# Roadblock/LAMTOR2 domain minibinder: mutation notes

The binding site on this target is greasy in the middle and charged at the rim. One target helix offers Ala6, Ile7, Ile10 and Phe14, and the neighbouring strands add Met84, Ala86, Leu91, Leu93 and Val95. Around them sit Lys5, Lys13, Arg75 and Arg97, along with the acids Asp3, Asp17, Glu82 and Glu89. A binder has to bury the first group without stranding the second.

The target is a Roadblock/LAMTOR2 domain-containing protein, and the sequence used may be one domain of it.

Target sequence: MIDSKAIKAIISKFMQDEQTRAVIICDSEGLPIQSSYRGEQIEKTEEIAAYITALISRGKQTVEVLGEGRLNFVRLETDKGEVMIAPQEGLILIVLRNTTEI

The binder is an 83-residue minibinder. Its third and fourth helices and the loop between them face the target.

Starting design: SEEEERERFRAFLEELERALDEDDVDGVMAAVRRYDGRSSEGRLIGILANFFEYANRSGSDSSIDRDTVKSVFKELLRVLQEQ

Folding the sequences together gives this model.
Amino acid sequence: MIDSKAIKAIISKFMQDEQTRAVIICDSEGLPIQSSYRGEQIEKTEEIAAYITALISRGKQTVEVLGEGRLNFVRLETDKGEVMIAPQEGLILIVLRNTTEI
Amino acid sequence: SEEEERERFRAFLEELERALDEDDVDGVMAAVRRYDGRSSEGRLIGILANFFEYANRSGSDSSIDRDTVKSVFKELLRVLQEQ
């Protein structure tokens, strides 16, 4: 039972940054709750959420095996920029950003 | 009671807003840890707190800056306070 207005506000505010390409909030099962993707790109939400939740699930297992506590934040540095992922209590926030080069 | 919990939540949001306005990362994280809320709103706050801490610790290595995350965080708090 997630406040739709709060989630939309988060996404909308992130998207005001010119370097932000997309923002997705999903549950830990990979079910999209809200996404900045629209129109013909909406299928990207499902694909990204599925891969990211699988990655996060494995990451949590790894952190547990290593005894490092709780997984709080994951950053993937890529050729296009960054993918930033914040899991918390069954929710996952995913932010795709362009690189701020130079 | 429910009334007392609602007042604790409101006080918590006010504490968070003051810490954000002062760019007090440690204050934000301490407040989040003390609140121990498990509501859907608490989870969103926790997510943004982790983002805010990351943005402040990463320096120039990340493309996202502190002002952006702070702005998102404050927008969330504004929406939650309207309820």

Every structure and every binding outcome below was computed by a prediction model; none was measured.

## 1. R43Q and L48I

When R43Q and L48I were put into the binder, affinity for the target was predicted to hold, and the best design so far stayed as it was. Both positions are on helix 3. The side chain of Arg43 had hydrogen-bonded to the backbone of target Glu89 and lain against Glu89 and Leu91. Gln43 bonded instead to the backbone of Gly90 and Leu91, and still covered Leu91. Ile48 kept Leu48's contact with Ile10. The likely reason is that both replacements preserved the character of the contacts.

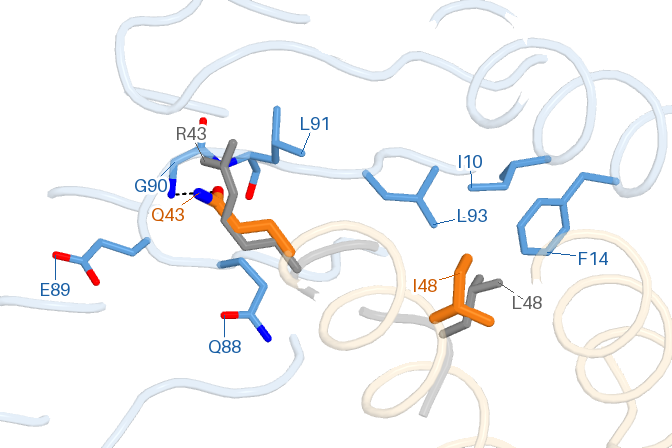
R43Q and L48I near target residues Ile10, Glu89, Gly90 and Leu91, with the old side chains in gray, the new ones in orange and the target in blue. These views use one predicted model apiece and draw its polar contacts as dashes; the description keeps to bonds found in a majority of the models.

## 2. S63L and V72L

The S63L and V72L variant was thought to leave this binder far less able to bind the target, so it was set aside. Ser63, in the loop before helix 4, had used its side chain to hydrogen-bond to Arg97 and to the backbone of Asn98. Leu63 lost those bonds, kept its backbone bonds to Glu82 and Arg97, and leaned on Gly81, Glu82 and Thr99. On helix 4, Leu72 touched the same Ile10, Lys13 and Phe14 as Val72. A bulky, greasy side chain probably suited the polar surroundings of position 63 poorly, but the two mutations were not separated.

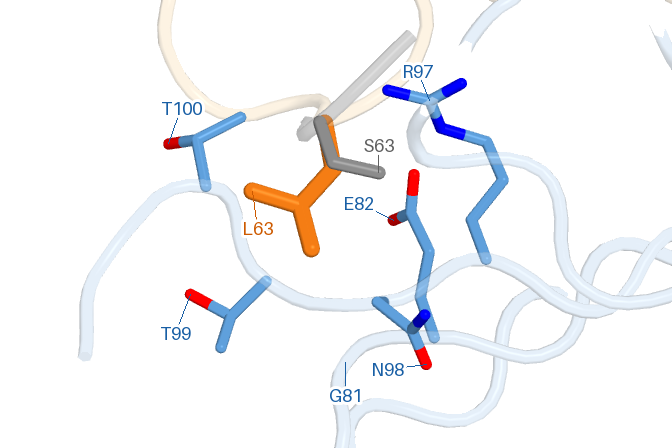
S63L near target residues Glu82, Arg97, Asn98 and Thr99.

## 3. S40A and E82L

Probably, S40A and E82L would leave the binder binding the target about as tightly, and the best design so far did not change. Ser40, at the start of helix 3, had hydrogen-bonded to the backbone of Met1 and touched Ile2; Ala40 kept only Ile2. Glu82, at the end of helix 4, had formed a salt bridge with Lys5, and Leu82 had no lasting contact. These polar links at the rim were seemingly worth little in the prediction.

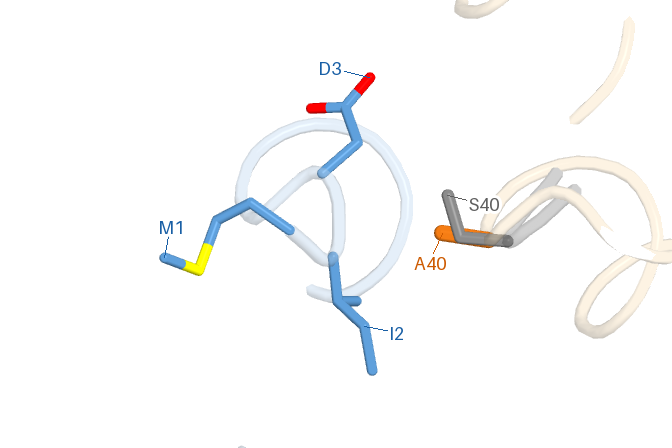
S40A near target residues Met1, Ile2 and Asp3.

## 4. F51D and S62H

When F51D and S62H went into the binder, affinity was predicted to fall steeply, and neither mutation was kept. Phe51, in the middle of helix 3, had covered Phe14, Phe73, Met84, Ala86, Leu93 and Val95. Asp51 only grazed four of these. In the loop, His62 lost the hydrogen bond that Ser62 had made to Glu82. A charged side chain facing a greasy pocket is the likeliest cause, though S62H may have contributed.

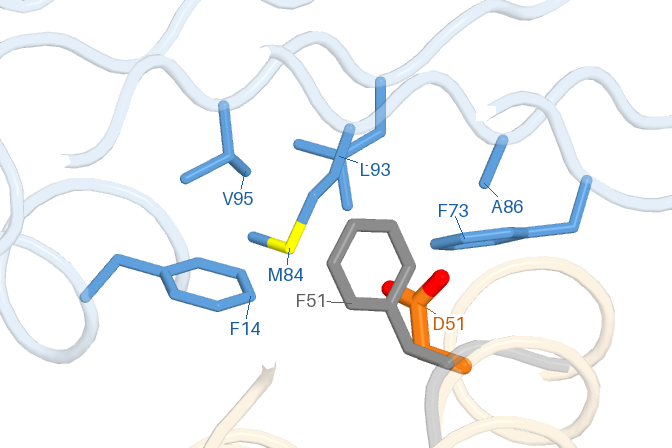
F51D near target residues Phe14, Phe73, Met84, Ala86, Leu93 and Val95.

## 5. V72M and L80A

The V72M and L80A variant was thought to leave this binder less able to bind the target, and the previous best was retained. Both residues are on helix 4. Met72 rested against the same Ile10, Lys13 and Phe14 as Val72, while Ala80 gave up a slight touch on Ala6. Elsewhere, Tyr54 lost both its hydrogen bond to Arg75 and its packing there. The direct contacts at the mutated positions do not explain the drop.

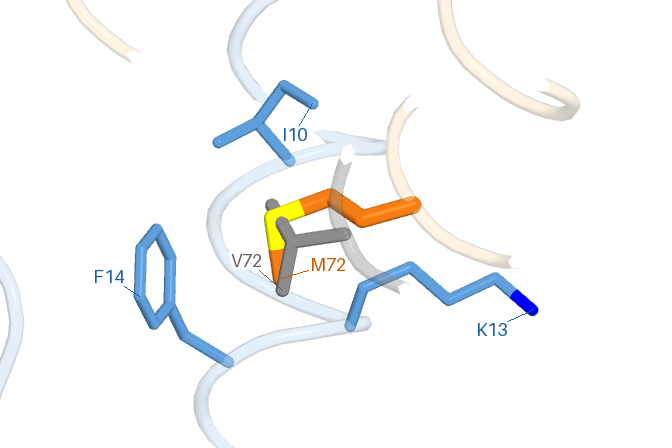
V72M near target residues Ile10, Lys13 and Phe14.

## 6. S63R and L76I

Probably, S63R and L76I would leave the binder binding the target much less tightly, so the best design so far stood. In the loop, Arg63 replaced Ser63's side-chain bonds to Arg97 and the Asn98 backbone with a salt bridge to Glu77, but it also put a positive charge close to Arg75. On helix 4, Ile76 still covered Ala6 and Ile10, and added Ala9. The likely problem was a large, positive side chain near target arginines, although L76I was not tested apart from it.

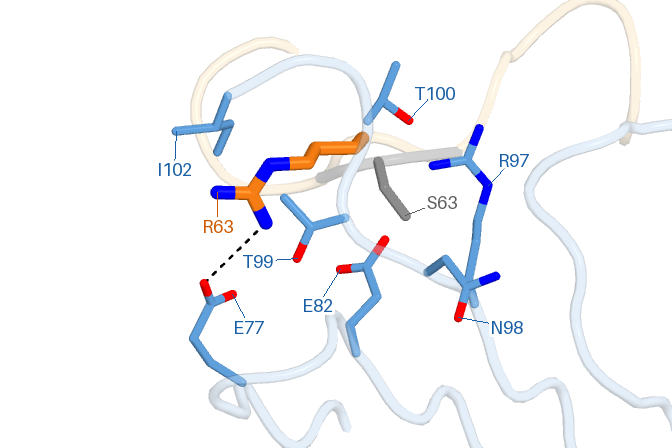
S63R near target residues Glu77, Glu82, Arg97 and Asn98.

## 7. R43F and L44V

When R43F and L44V were put into the binder, affinity was predicted to fall, and both were dropped. These neighbours are on helix 3. Phe43 lost the hydrogen bond to the Glu89 backbone and the contact with Leu91, keeping only Glu89. Leu44 had sat firmly against Ile7, Ile10 and Leu91; the shorter Val44 made only faint contact there. Lost greasy coverage is a reasonable inference, but the share owed to each mutation is unknown.

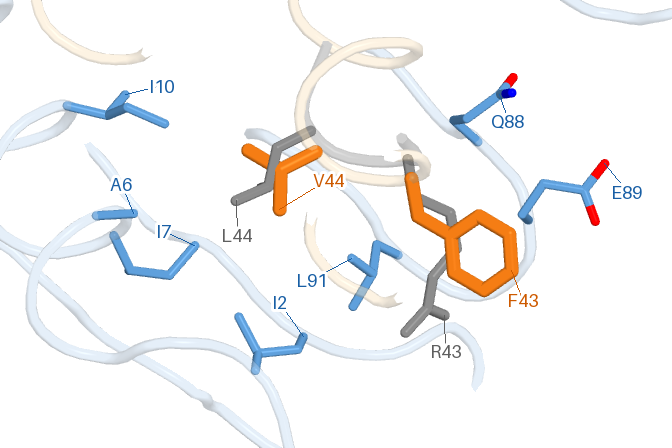
R43F and L44V near target residues Ile7, Ile10, Glu89 and Leu91.

## 8. L44I and V79E

The L44I and V79E variant was thought to leave this binder less able to bind the target, and the best design so far was unchanged. On helix 3, Ile44 kept only weak contact with Ile10 and Leu91 and lost Ile7. On helix 4, Glu79 still lay against Lys5 and Ala6, reached Ala9 and gained a salt bridge with Lys5. That new bridge evidently did not rescue the variant; the weaker fit of the branched Ile44 may be part of the reason.

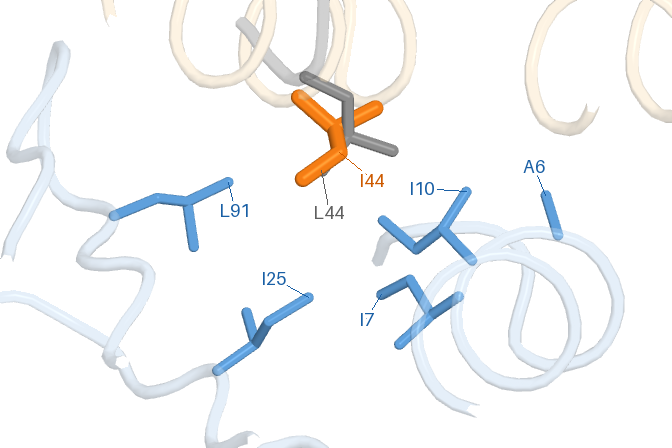
L44I near target residues Ala6, Ile7, Ile10 and Leu91.

## 9. V72I and L76Y

Probably, V72I and L76Y would leave the binder binding the target much less tightly, and they were not carried forward. Both positions are on helix 4, facing the target helix. Ile72 kept Lys13 and Phe14 but lost Ile10. Tyr76 touched Ala6 and Ile10, just as Leu76 had. Leu44 also lost Ile7, and Val79 lost Lys5. The larger Tyr may have crowded the helices, but the contacts alone do not account for so large a drop.

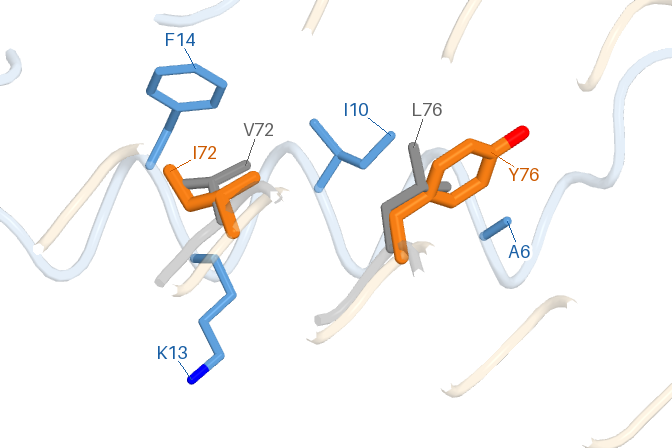
V72I and L76Y near target residues Ala6, Ile10, Lys13 and Phe14.

## 10. S71A and E75F

When S71A and E75F went into the binder, affinity was predicted to fall, leaving the best design so far in place. On helix 4, Ala71 made firmer contact with Lys13 than Ser71 had. Phe75 covered Ala6, Ala9, Ile10 and Lys13, where Glu75 had met only Lys13. Meanwhile Leu44 lost Ile7 and Ile10, and Leu48 lost Ile10. The bulky Phe probably gained its contacts at the expense of helix 3.

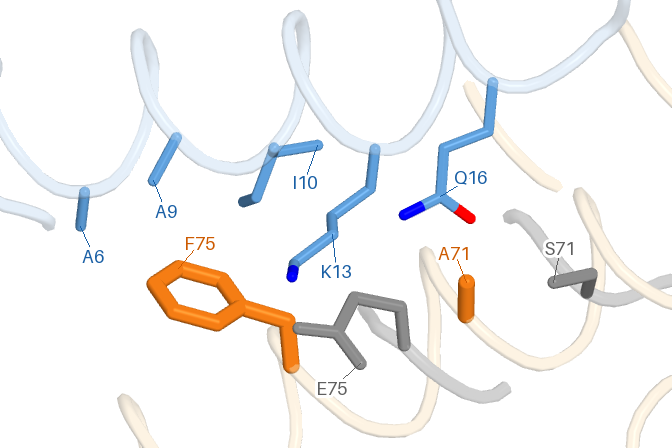
S71A and E75F near target residues Ala6, Ala9, Ile10 and Lys13.

## 11. S63D and E82V

The S63D and E82V variant was thought to leave this binder about as able to bind the target, so nothing was carried forward. Asp63 lost all of Ser63's lasting contacts in the loop, including the backbone bonds to Glu82 and Arg97. Val82, on helix 4, lost the salt bridge with Lys5. The contacts do not explain why the prediction held. They do suggest that losing Ser63's bonds is not enough, by itself, to account for the large drops with Leu63 and Arg63.

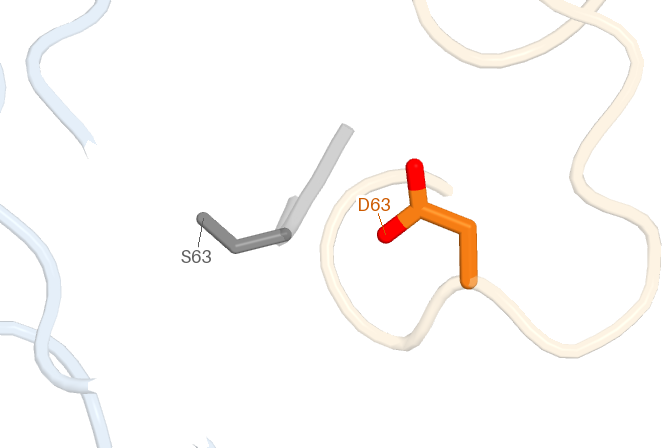
S63D, with the old binder laid onto the new pose; no target residue is close enough to be drawn.

## 12. N50Y and S71D

Probably, N50Y and S71D would leave the binder binding the target about as tightly, and the best design so far remained. On helix 3, Asn50 had only brushed Asn72, Phe73 and Gln88. Tyr50 settled against Asn72 and hydrogen-bonded to Arg70. On helix 4, Asp71 touched Lys13 as lightly as Ser71 had. The new contacts at position 50 lay at the edge of the site, which may be why they brought no predicted gain.

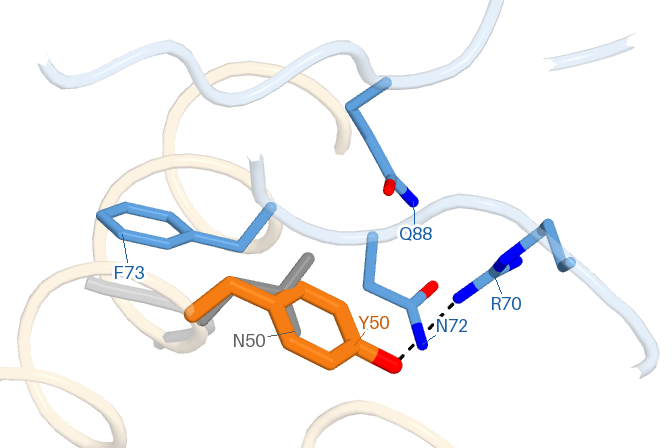
N50Y near target residues Arg70, Asn72, Phe73 and Gln88.

## 13. R43Q and F51M

When R43Q and F51M were put into the binder, affinity for the target was predicted to rise, and this variant became the best design so far. On helix 3, Gln43 again hydrogen-bonded to the backbone of Gly90 and Leu91, and lay against Gln88 and Leu91. Met51 kept Phe14, Phe73, Ala86 and Leu93 but lost Met84 and Val95, while Ile47 gained Ala86. Met is greasy like Phe but more flexible, which may have eased the fit. R43Q had also appeared in a variant that merely held, but the pair was never split.

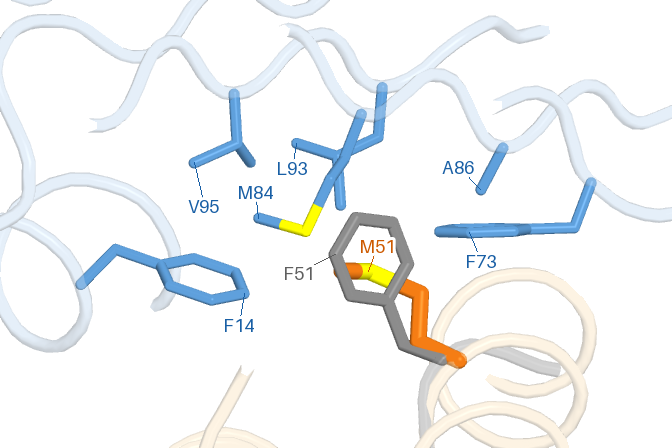
F51M near target residues Phe14, Phe73, Met84, Ala86, Leu93 and Val95.

## 14. E41D and S71I

The E41D and S71I variant was thought to leave this binder less able to bind the target, so the design with Gln43 and Met51 stayed in front. Glu41, on helix 3, had rested against Asp3 despite the like charges. The shorter Asp41 lost that packing but kept the unfavourable charge nearby. On helix 4, Ile71 made firmer contact with Lys13 than Ser71 had. Keeping the repulsion without the packing may have hurt, but S71I cannot be ruled out.

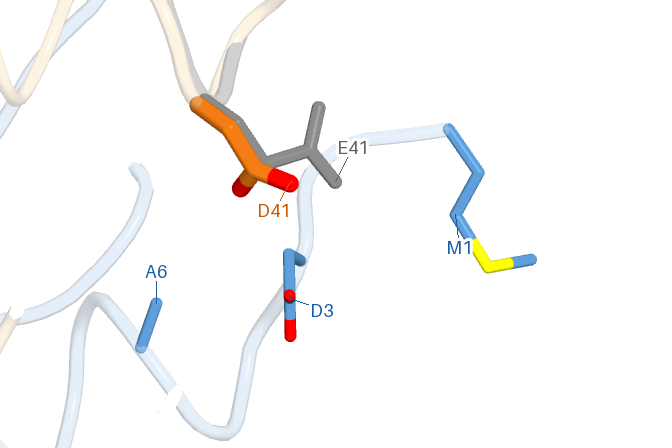
E41D near target residues Met1, Asp3 and Ala6.

## 15. G46N and I47A

Probably, G46N and I47A would leave the binder binding the target more tightly, and the variant became the best design so far. Both positions are on helix 3. Gly46 had only brushed Gln88; Asn46 hydrogen-bonded to it and lay against it. Ile47 had covered Ala86, Gln88, Leu91 and Leu93, and Ala47 kept only Leu93. Asn50 gained a hydrogen bond to the Asn72 backbone, and Met51 exchanged Ala86 for Val95. A polar partner for Gln88, with a smaller neighbour beside it, is a plausible reason, but the mutations were tested only together.

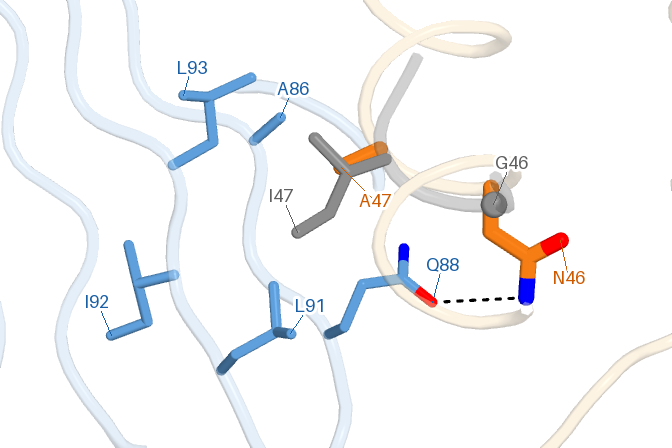
G46N and I47A near target residues Ala86, Gln88, Leu91 and Leu93.

## 16. E41A and M51D

When E41A and M51D went into the binder, affinity was predicted to fall sharply, and the best design so far was kept. Met51 had covered Phe14, Phe73, Leu93 and Val95, and Glu41 had sat against Asp3. The model could not place this variant reliably on the target, so there are no new contacts to interpret. The likeliest cause is again an acid facing a greasy pocket, as with F51D, although E41A came along with it.

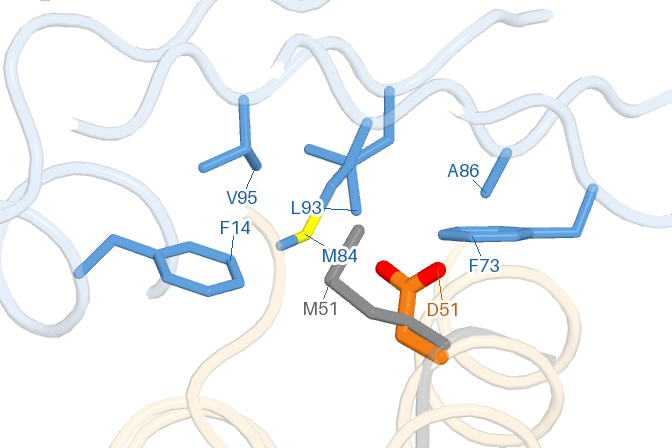
M51D, laid onto the earlier design's pose, near target residues Phe14, Phe73, Leu93 and Val95.

## 17. S40P and Q83S

The S40P and Q83S variant was thought to leave this binder about as able to bind the target, and the best design so far did not change. Pro40, at the start of helix 3, lost the hydrogen bond to the Met1 backbone but touched Ile2. Near the end of the chain, Ser83 was too short to keep Gln83's hydrogen bond to Asp3. As with S40A, losing polar contacts at this edge seemed to cost little.

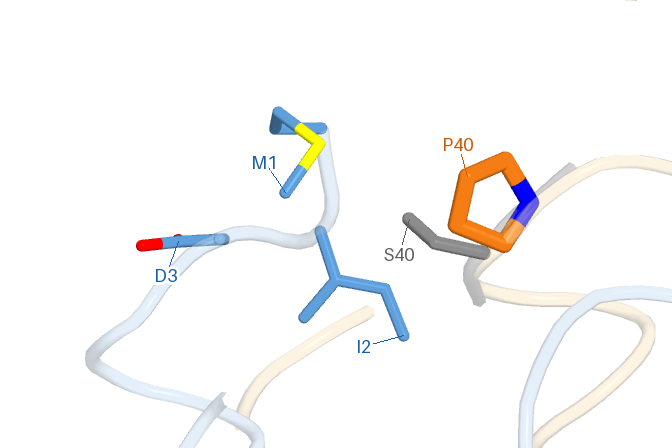
S40P near target residues Met1, Ile2 and Asp3.

## 18. E3R and Q83S

Probably, E3R and Q83S would leave the binder binding the target about as tightly, so neither was adopted. Position 3, on helix 1, had no lasting contact with the target as Glu or as Arg, despite the reversed charge. Ser83 again lost the hydrogen bond to Asp3. The simplest inference is that one residue lies away from the interface and the other makes a dispensable bond.

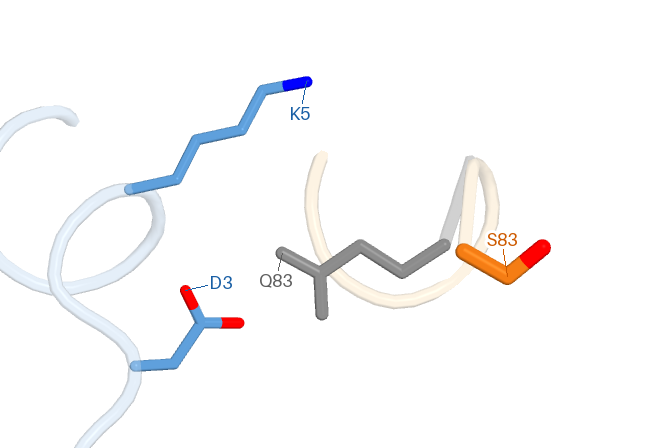
Q83S near target residues Asp3 and Lys5.

## 19. D61Y and V72K

When D61Y and V72K were put into the binder, affinity was predicted to fall, and the best design so far was retained. In the loop, Tyr61 formed a backbone hydrogen bond to Arg75. On helix 4, Lys72 gained a salt bridge with Asp17 and kept Lys13 and Phe14, but lost Ile10. Leu44 also lost Leu91, and Met51 lost Val95. The salt bridge probably did not repay the lost greasy contact, though D61Y may share the blame.

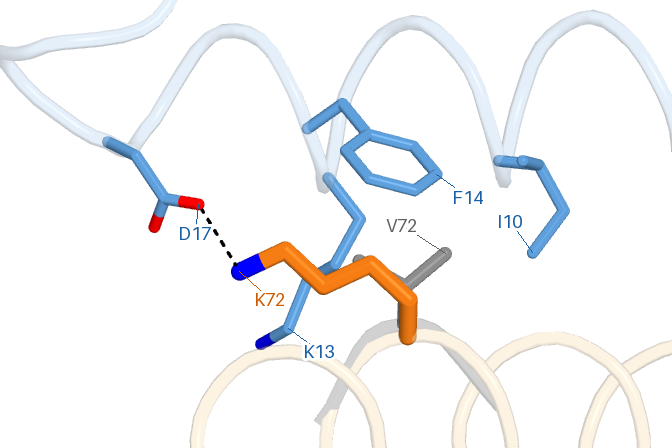
V72K near target residues Ile10, Lys13, Phe14 and Asp17.

## The best design overall

The best design overall was the G46N and I47A variant, built on R43Q and F51M. It was predicted to bind better than the starting design, with a confidently modelled interface.

Final design: SEEEERERFRAFLEELERALDEDDVDGVMAAVRRYDGRSSEGQLINALANMFEYANRSGSDSSIDRDTVKSVFKELLRVLQEQ

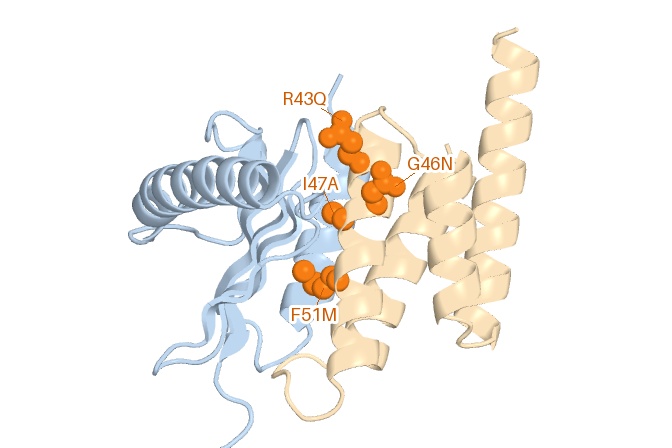
The whole final complex, with the target in pale blue, the binder in pale orange and the side chains that differ from the start as orange spheres.

## What this target wants from a binder

The predictions favored a greasy core on helix 3. Position 51 needs a large, uncharged side chain against Phe14, Phe73 and Leu93: Met was in the best design, Phe served in the start, and Asp accompanied a large drop both times. Leu44 is best left alone, since Val and Ile each appeared in weaker variants, while Leu or Ile seemed to serve at position 48.

Next to that core, the edge around Gln88 to Leu91 favored polar Gln43 and Asn46 with small Ala47, although these gains came from paired mutations. Phe43 appeared in a weaker variant.

On helix 4, Val72 and Leu76 are the safest choices against Ala6, Ile10 and Phe14. Every replacement tried at either position came in a weaker variant, but always with a second mutation. Extra bulk at position 75 is also doubtful.

In the loop, position 63 favored a small side chain; Leu and Arg came with large drops, while Asp held. Positions 40, 82 and 83 tolerated the loss of their polar contacts, so they are reasonable places to change for other purposes. Above all, avoid placing an acid against the greasy pocket, and do not expect a new salt bridge at the rim to pay for lost contacts in the core.